A phenylalanine on a strand of the flagellar assembly factor FliW marks this binding site, a hydrophobic surface bordered by loops that carry several charged side chains.

FliW, the target, has this sequence: MTRLGEREISTDAILHFPRGLVGLEDKRVFTLLPVREGDSPFLLLQCVTDPGLGLLVADPYSFLDDYDVKIENPDRKALKVGNIRQLAILVTVTIPQDKPEDTTLNLQGPIVINTETKIGLQIPQTEAGYPTHFRPIGS

The starting design is a minibinder of 71 residues: MKKKKYSEEETLDMLRVLAEIQKYIEENYGVPFFFSGDMIQLFKKLYNGEISEEEFYKEIKKLIDEYFKNQ

Backbone model:
């Protein structure tokens, strides 16, 4: 299991997503900015070429102890993995309007980033049975 | 082996602020969210105690408005 706490993602890093993200397949270059430097599970994954496009993401290991992301060999090659400890994992966050207590994390669609190569992929985990609407508050 | 975990109160405080910004952007500009590097400096000031929440919302709305004015 790869943990974000064992590998910190550089702030202001330029990240390359050769397959884009689900729903944003034509957007390939992003930056990752923490909401609160050094003290937040939440980050902004913002398209460099279109600053009005971005995703709110979170470190799932701030909320979960057991989250095992399966990365098959083609994806490991695409990420150019030399050591599995190079990988960081983020999940997308949905904040319902006027109901932040009902916020959910999509654990089926982790975004996996190689912190050394700066290559990222969104890798669906549909066979693992993870929820798309995990509630970090009140669970 | 565990990363730092945040209390539910800390998590809700962060999410409440993000929800207000998201609401403003969606209501005024019709997009689900917009976040920029310039906004990150305001987040830093808020969480470091350099500005009040009221000052933060005033300034971040101004940044958002300026972004969409220049589009």
């Amino acid at each position: 299991m790869t943990r974000l706490g064992e590998r910190e993602i550089s702030t202001d890093a330029i990240l390359h997503f050769p397959r884009g993200l689900v729903g944003l397949e034509d957007k390939r270059v992003f930056t990752l900015l923490p909401v609160r430097e050094g003290d937040s599970p939440f980050l902004l994954l913002q398209c460099v070429t279109d600053p009005g496009l971005g995703l709110l993401v979170a470190d799932p290991y701030s909320f979960l102890d057991d989250y095992d992301v399966k990365i098959e060999n083609p994806d490991r090659k695409a990420l150019k993995v030399g050591n599995i400890r190079q990988l960081a994992i983020l999940v997308t966050v949905t904040i319902p309007q006027d109901k932040p207590e009902d916020t959910t994390l999509n654990l089926q669609g982790p975004i996996v980033i190689n912190t050394e190569t700066k290559i990222g992929l969104q890798i669906p985990q549909t066979e693992a049975g993870y929820p798309t609407h995990f509630r970090p508050i009140g669970s | 082996m565990k990363k730092k975990k945040y209390s539910e109160e800390e998590t809700l405080d962060m999410l409440r602020v993000l929800a207000e910004i998201q609401k403003y952007i969606e209501e005024n500009y019709g997009v689900p969210f917009f976040f920029s590097g310039d906004m990150i400096q305001l987040f830093k000031k808020l969480y470091n105690g350099e500005i009040s929440e009221e000052e933060f919302y005033k300034e971040i709305k101004k940044l958002i408005d300026e972004y969409f004015k220049n589009q």

All structures and binding effects described here are predicted by computation, and none has been measured. That phenylalanine is target F42, and the binder's first helix covers it with T11, M14 and L15. Each step mutates the current lead, initially the starting design, and is compared with it.

What follows from L18F and S36N? Binder L18, in the first helix, rests on target V35, L56 and I95, while loop residue S36 grazes target L33 and Q46. The pair comes out far ahead in the prediction and becomes the current lead. F18 keeps the leucine's partners and adds target F42, whereas N36 stays peripheral. The ring probably fills the hydrophobic site better, though neither mutation is tested alone.

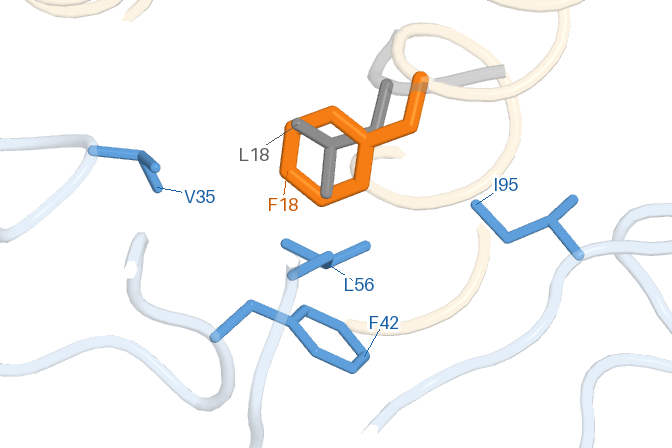
L18F, with the old side chain gray, the new one orange and target V35, F42, L56 and I95 blue. These views use one predicted model apiece and draw its polar contacts as dashes; only those that persist from model to model count as bonds in the text.

How do L15M and Y47Q fare? Binder L15 lies against target F42, I95, T103 and I137, and Y47, in the second helix, against target R36. This variant comes out behind. Q47 still meets R36, while M15 trades target I137 for L56 and P100, and binder Y6 loses its hydrogen bond to target S40. The helix may sit less snugly.

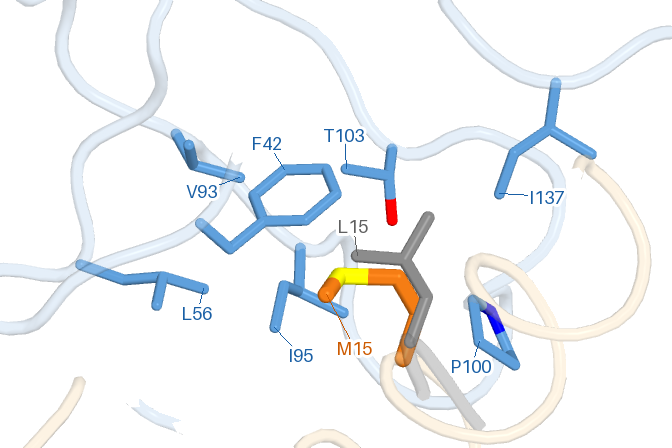
L15M among target F42, L56, I95, P100 and I137.

What about Y6N with A19I? Binder loop residue Y6 touches target D39, S40, P41 and S62, and first-helix A19 touches target P100. The prediction puts the pair far behind, with no reliable placement of the binder. Losing the ring or crowding the proline could be responsible, but there are no contacts to check.

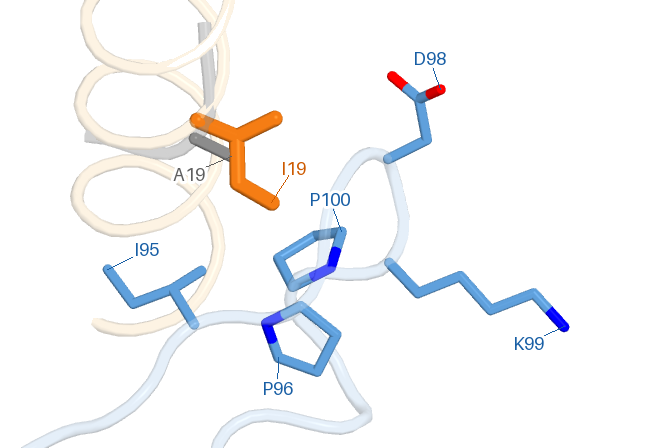
A19I near target I95, D98 and P100.

Where do L15K and F35S leave the design? Binder L15 sits by target F42 and I95, and loop residue F35 leans on target L44. The design falls far behind, and its position on FliW is uncertain. Burying a lysine's charge among hydrophobic groups is a plausible cost.

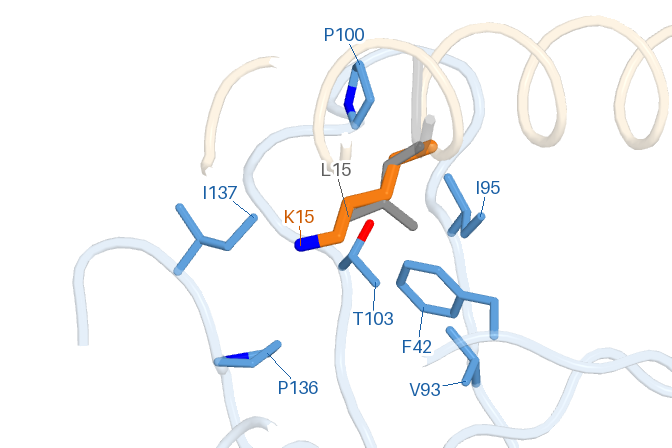
L15K beside target F42, I95, T103 and I137.

What happens with L12V and G37A? First-helix L12 contacts target P100 and E101, and second-helix G37 skims target L33 and Q46. The result comes out behind. V12 meets target I137 instead, and binder A19 and K23 lose packing against target P100 and D98, suggesting a looser hold on that loop.

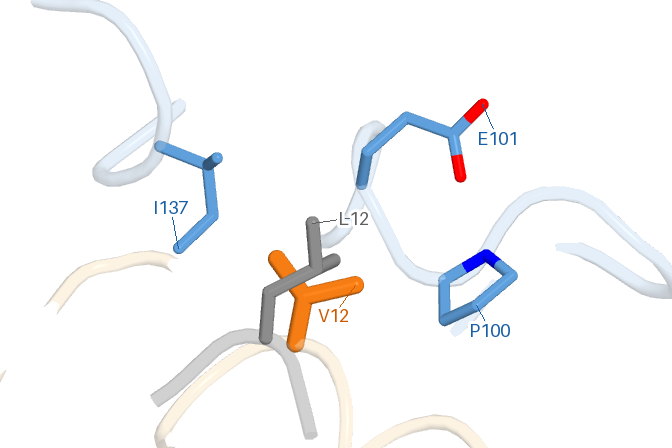
L12V with target P100, E101 and I137.

How does F18V with Q22S compare? Binder F18 spans target V35, F42, L56 and I95, and Q22, a turn along the helix, hydrogen-bonds to the I95 backbone. This step lands far behind in the prediction. V18 reaches only I95, and S22 merely brushes target Q97. Both side chains seem too short for their former jobs.

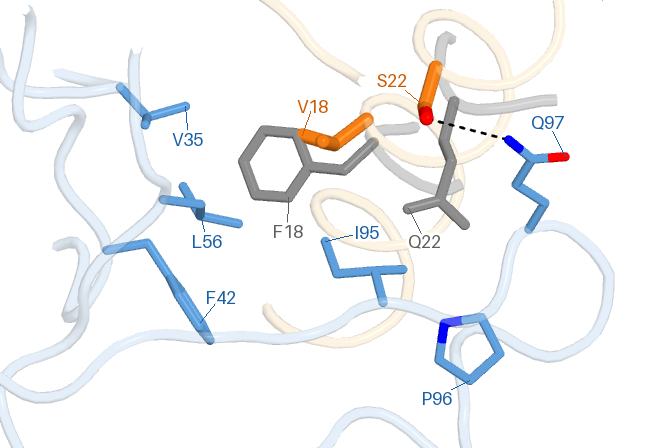
F18V and Q22S facing target V35, F42, L56, I95 and Q97.

What comes of L15S and F43Y? Binder L15 covers target F42 and I137, among others, while second-helix F43 touches target V35. Together they come out behind. S15 hydrogen-bonds to target T103 and Y43 adds target R36, but these gains probably cannot repay the serine's lost contact with F42 and I137.

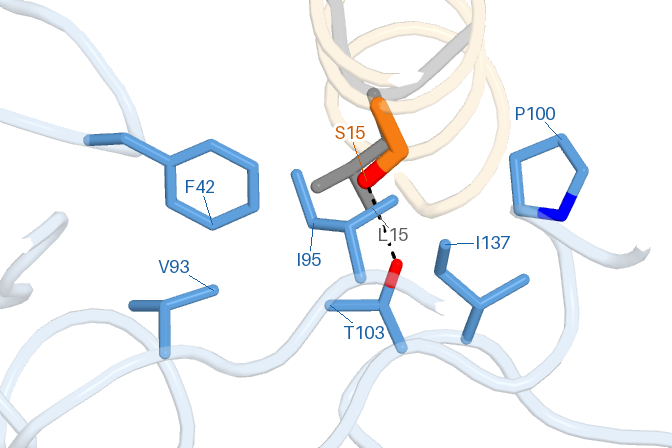
L15S near target F42, I95, P100 and T103.

And K3N with M14V? Binder loop residue K3 has no consistent partner in the current lead, while M14 lies on target P41 and F42. The variant comes out far behind. N3 makes only glancing contacts, V14 keeps just F42, and binder F18 loses that same partner. A short, branched valine may support this cluster poorly.

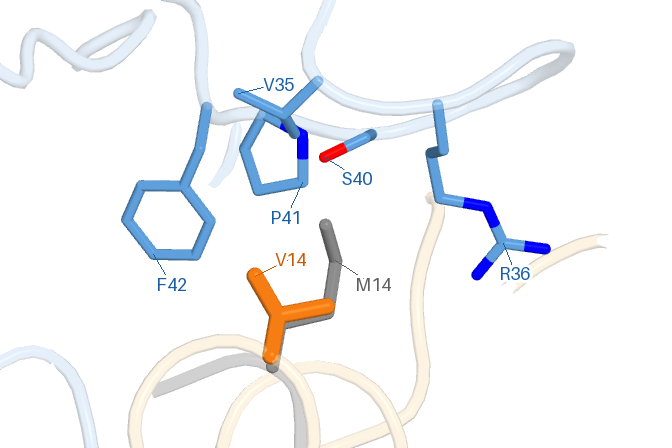
M14V next to target P41 and F42.

What do F18Y and Q22V bring? Binder F18 occupies the patch around target L56, and Q22 bonds to the backbone of target I95. The pair finishes far behind, without a dependable model of the complex. A buried hydroxyl may be costly, and valine's side chain cannot replace the hydrogen bond.

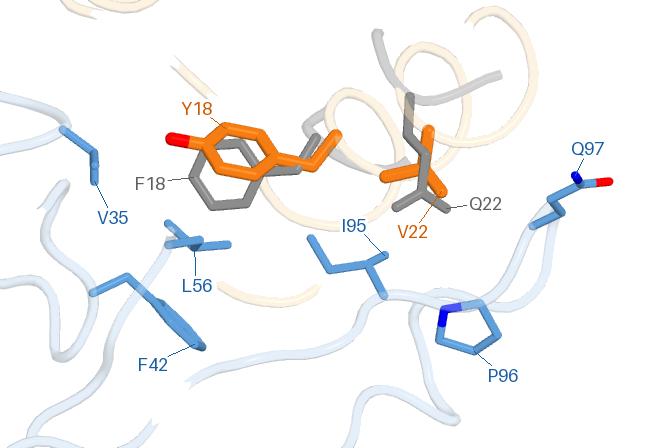
F18Y and Q22V by target F42, L56 and I95.

How does the design respond to K2A and F18S? Binder K2, near the chain's start, holds no lasting contact, while F18 touches target V35, F42, L56 and I95. It comes out far behind, and no trustworthy arrangement emerges. Removal of the large hydrophobic ring is the likelier cause.

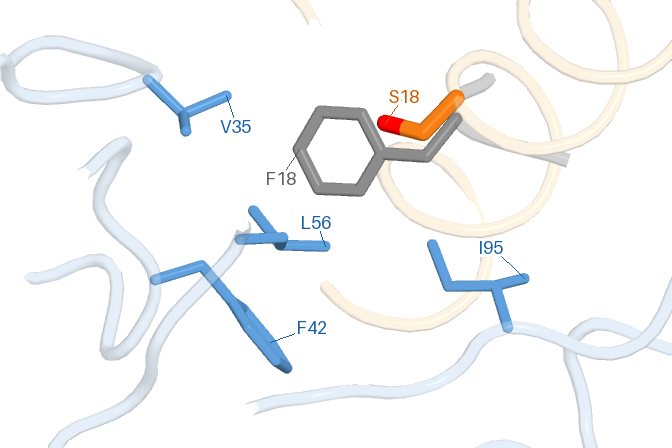
F18S amid target V35, F42, L56 and I95.

What is the effect of K3N with G37T? Binder K3 lacks a regular partner, and G37 only grazes target L33 and Q46. The prediction is about level, so the current lead stays. N3 brushes target D65 and T37 settles on nothing, suggesting that these side chains contribute little. It also points to M14V as the liability in the earlier step with K3N.

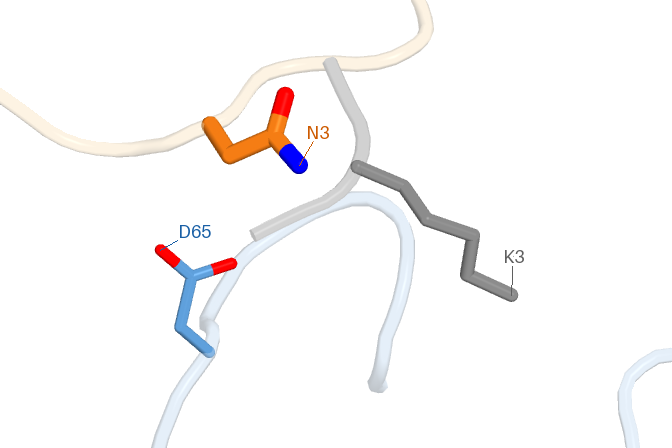
K3N near target D65, with the old binder laid onto the new pose.

Where do F35A and I40A place the design? Binder F35 rests on target L44, and second-helix I40 on target L33, V35 and L44. It comes out far ahead in the prediction, and both mutations join the current lead. A35 retains L44 and makes a backbone hydrogen bond to target Q46, while A40 hardly reaches the surface. Binder F33 now contacts target L44 and pairs its backbone with target G54. Less bulk apparently lets the loop settle against the target's strands, although the two mutations' shares are unknown.

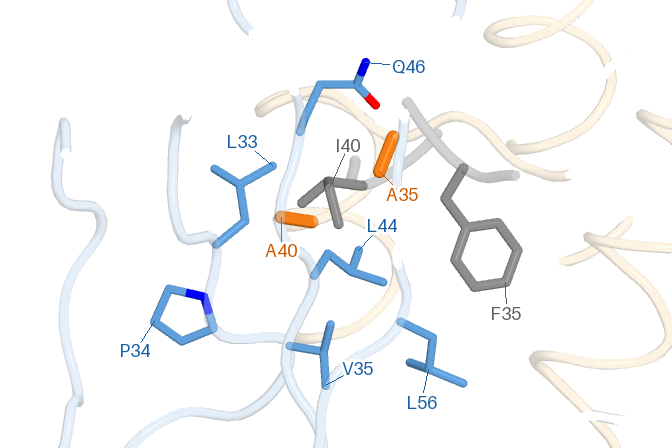
F35A and I40A opposite target L33, V35, L44 and Q46.

How do K44R and Y47F turn out? Both binder positions lie in the second helix against target V35 and R36, and K44 also touches target P34. The variant comes out behind. R44 adds a hydrogen bond to the P34 backbone and F47 keeps the tyrosine's partners, so local contacts do not explain the result. Binder F33 does lose its bond to target G54, which may matter.

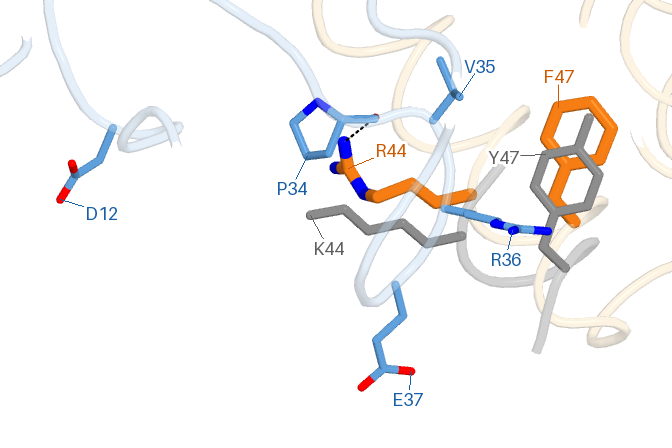
K44R and Y47F along target P34, V35 and R36.

What if K44R is paired with K4R? Binder K44 lies along target P34 to R36, and loop residue K4 skims target D39 and S62. This version comes out roughly even and is not kept. R4 bonds to the backbone of target P136, and R44 forms a salt bridge with target D12, gains that competing water may offset. Y47F now looks the likelier cost in the previous step, unless K4R compensates here.

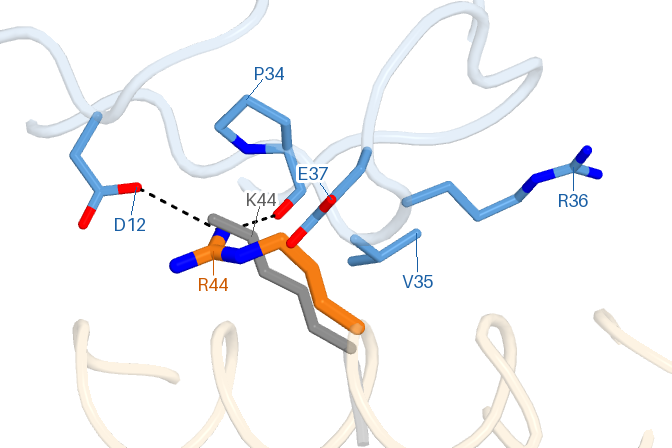
K44R with target D12, P34, V35 and R36.

What results from N28K and N48D? First-helix N28 has no stable target contact, and second-helix N48 lightly touches target E37. The prediction places the pair behind. K28 remains unengaged, while D48 brings a negative charge close to E37, where repulsion is likely. The bond from binder F33 to target G54 also disappears.

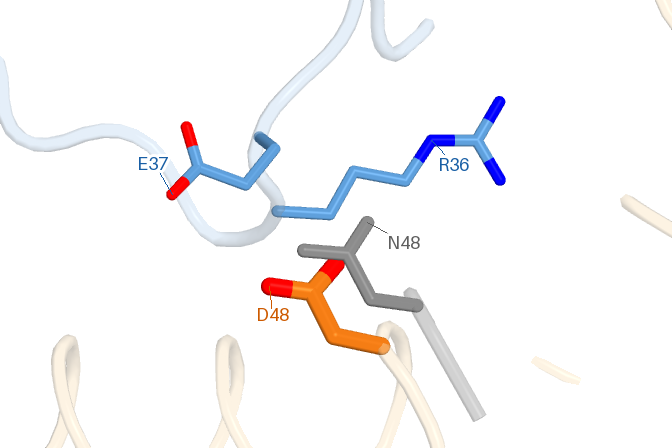
N48D beside target R36 and E37.

How about F18I with A40G? Binder F18 now rests on target V35, F42 and L56, and A40 just reaches target L33, P34 and V35. This design comes out far behind. The binder shifts, I18 exchanges target F42 for I95, and G40 only grazes L33. Isoleucine probably cannot match the ring's reach, and glycine may loosen the second helix.

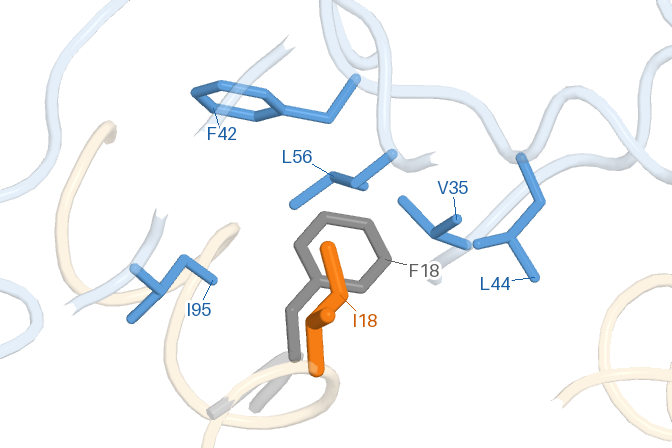
F18I among target V35, F42, L56 and I95.

What do Y6F and F33N do? Binder Y6 hydrogen-bonds to the backbone of target D39 and S40, and loop residue F33 lies on target L44 and G54. They come out behind in the prediction. F6 still packs there but lacks the hydrogen bonds, while N33 keeps the backbone bond to G54 and swaps its packing to target L55. Either the missing hydroxyl or the missing ring could account for this.

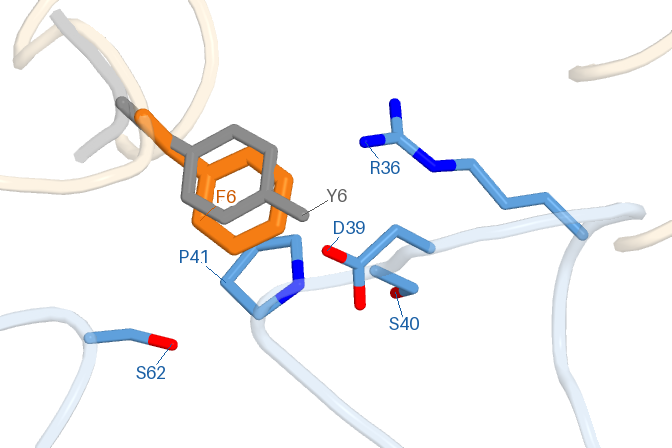
Y6F against target D39, S40, P41 and S62.

The best design overall carries L18F, F35A, S36N and I40A, and comes out far ahead of the start, with a confidently predicted interface.

Its sequence is: MKKKKYSEEETLDMLRVFAEIQKYIEENYGVPFFANGDMAQLFKKLYNGEISEEEFYKEIKKLIDEYFKNQ

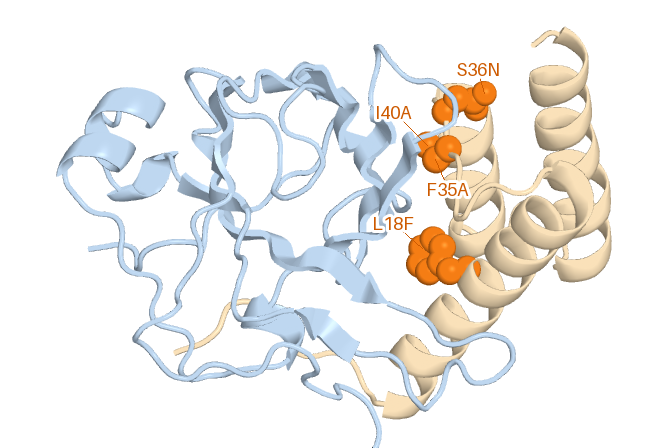
The final complex, with the target pale blue, the binder pale orange and side chains that differ from the start as orange spheres.

Against FliW, the predictions favor a hydrophobic first-helix face around target F42: phenylalanine at binder position 18, leucine at 15 and methionine at 14, with L12 and A19 beside target P100. At its edges, they favor binder Y6 and Q22, whose side chains hydrogen-bond to the target backbone. Alanines at binder positions 35 and 40 are favored as a pair, apparently letting binder F33 lie against target L44 and G54, while binder F43, K44 and Y47 cover the region of target V35 and R36.

With the caution that every mutation is tried alongside another, the predictions argue against smaller or hydroxyl-bearing residues at binder position 18, polar or charged ones at 15, valine at 14, and a negative charge near target E37. Extra polar contacts at the rim bring no evident gain in predicted binding.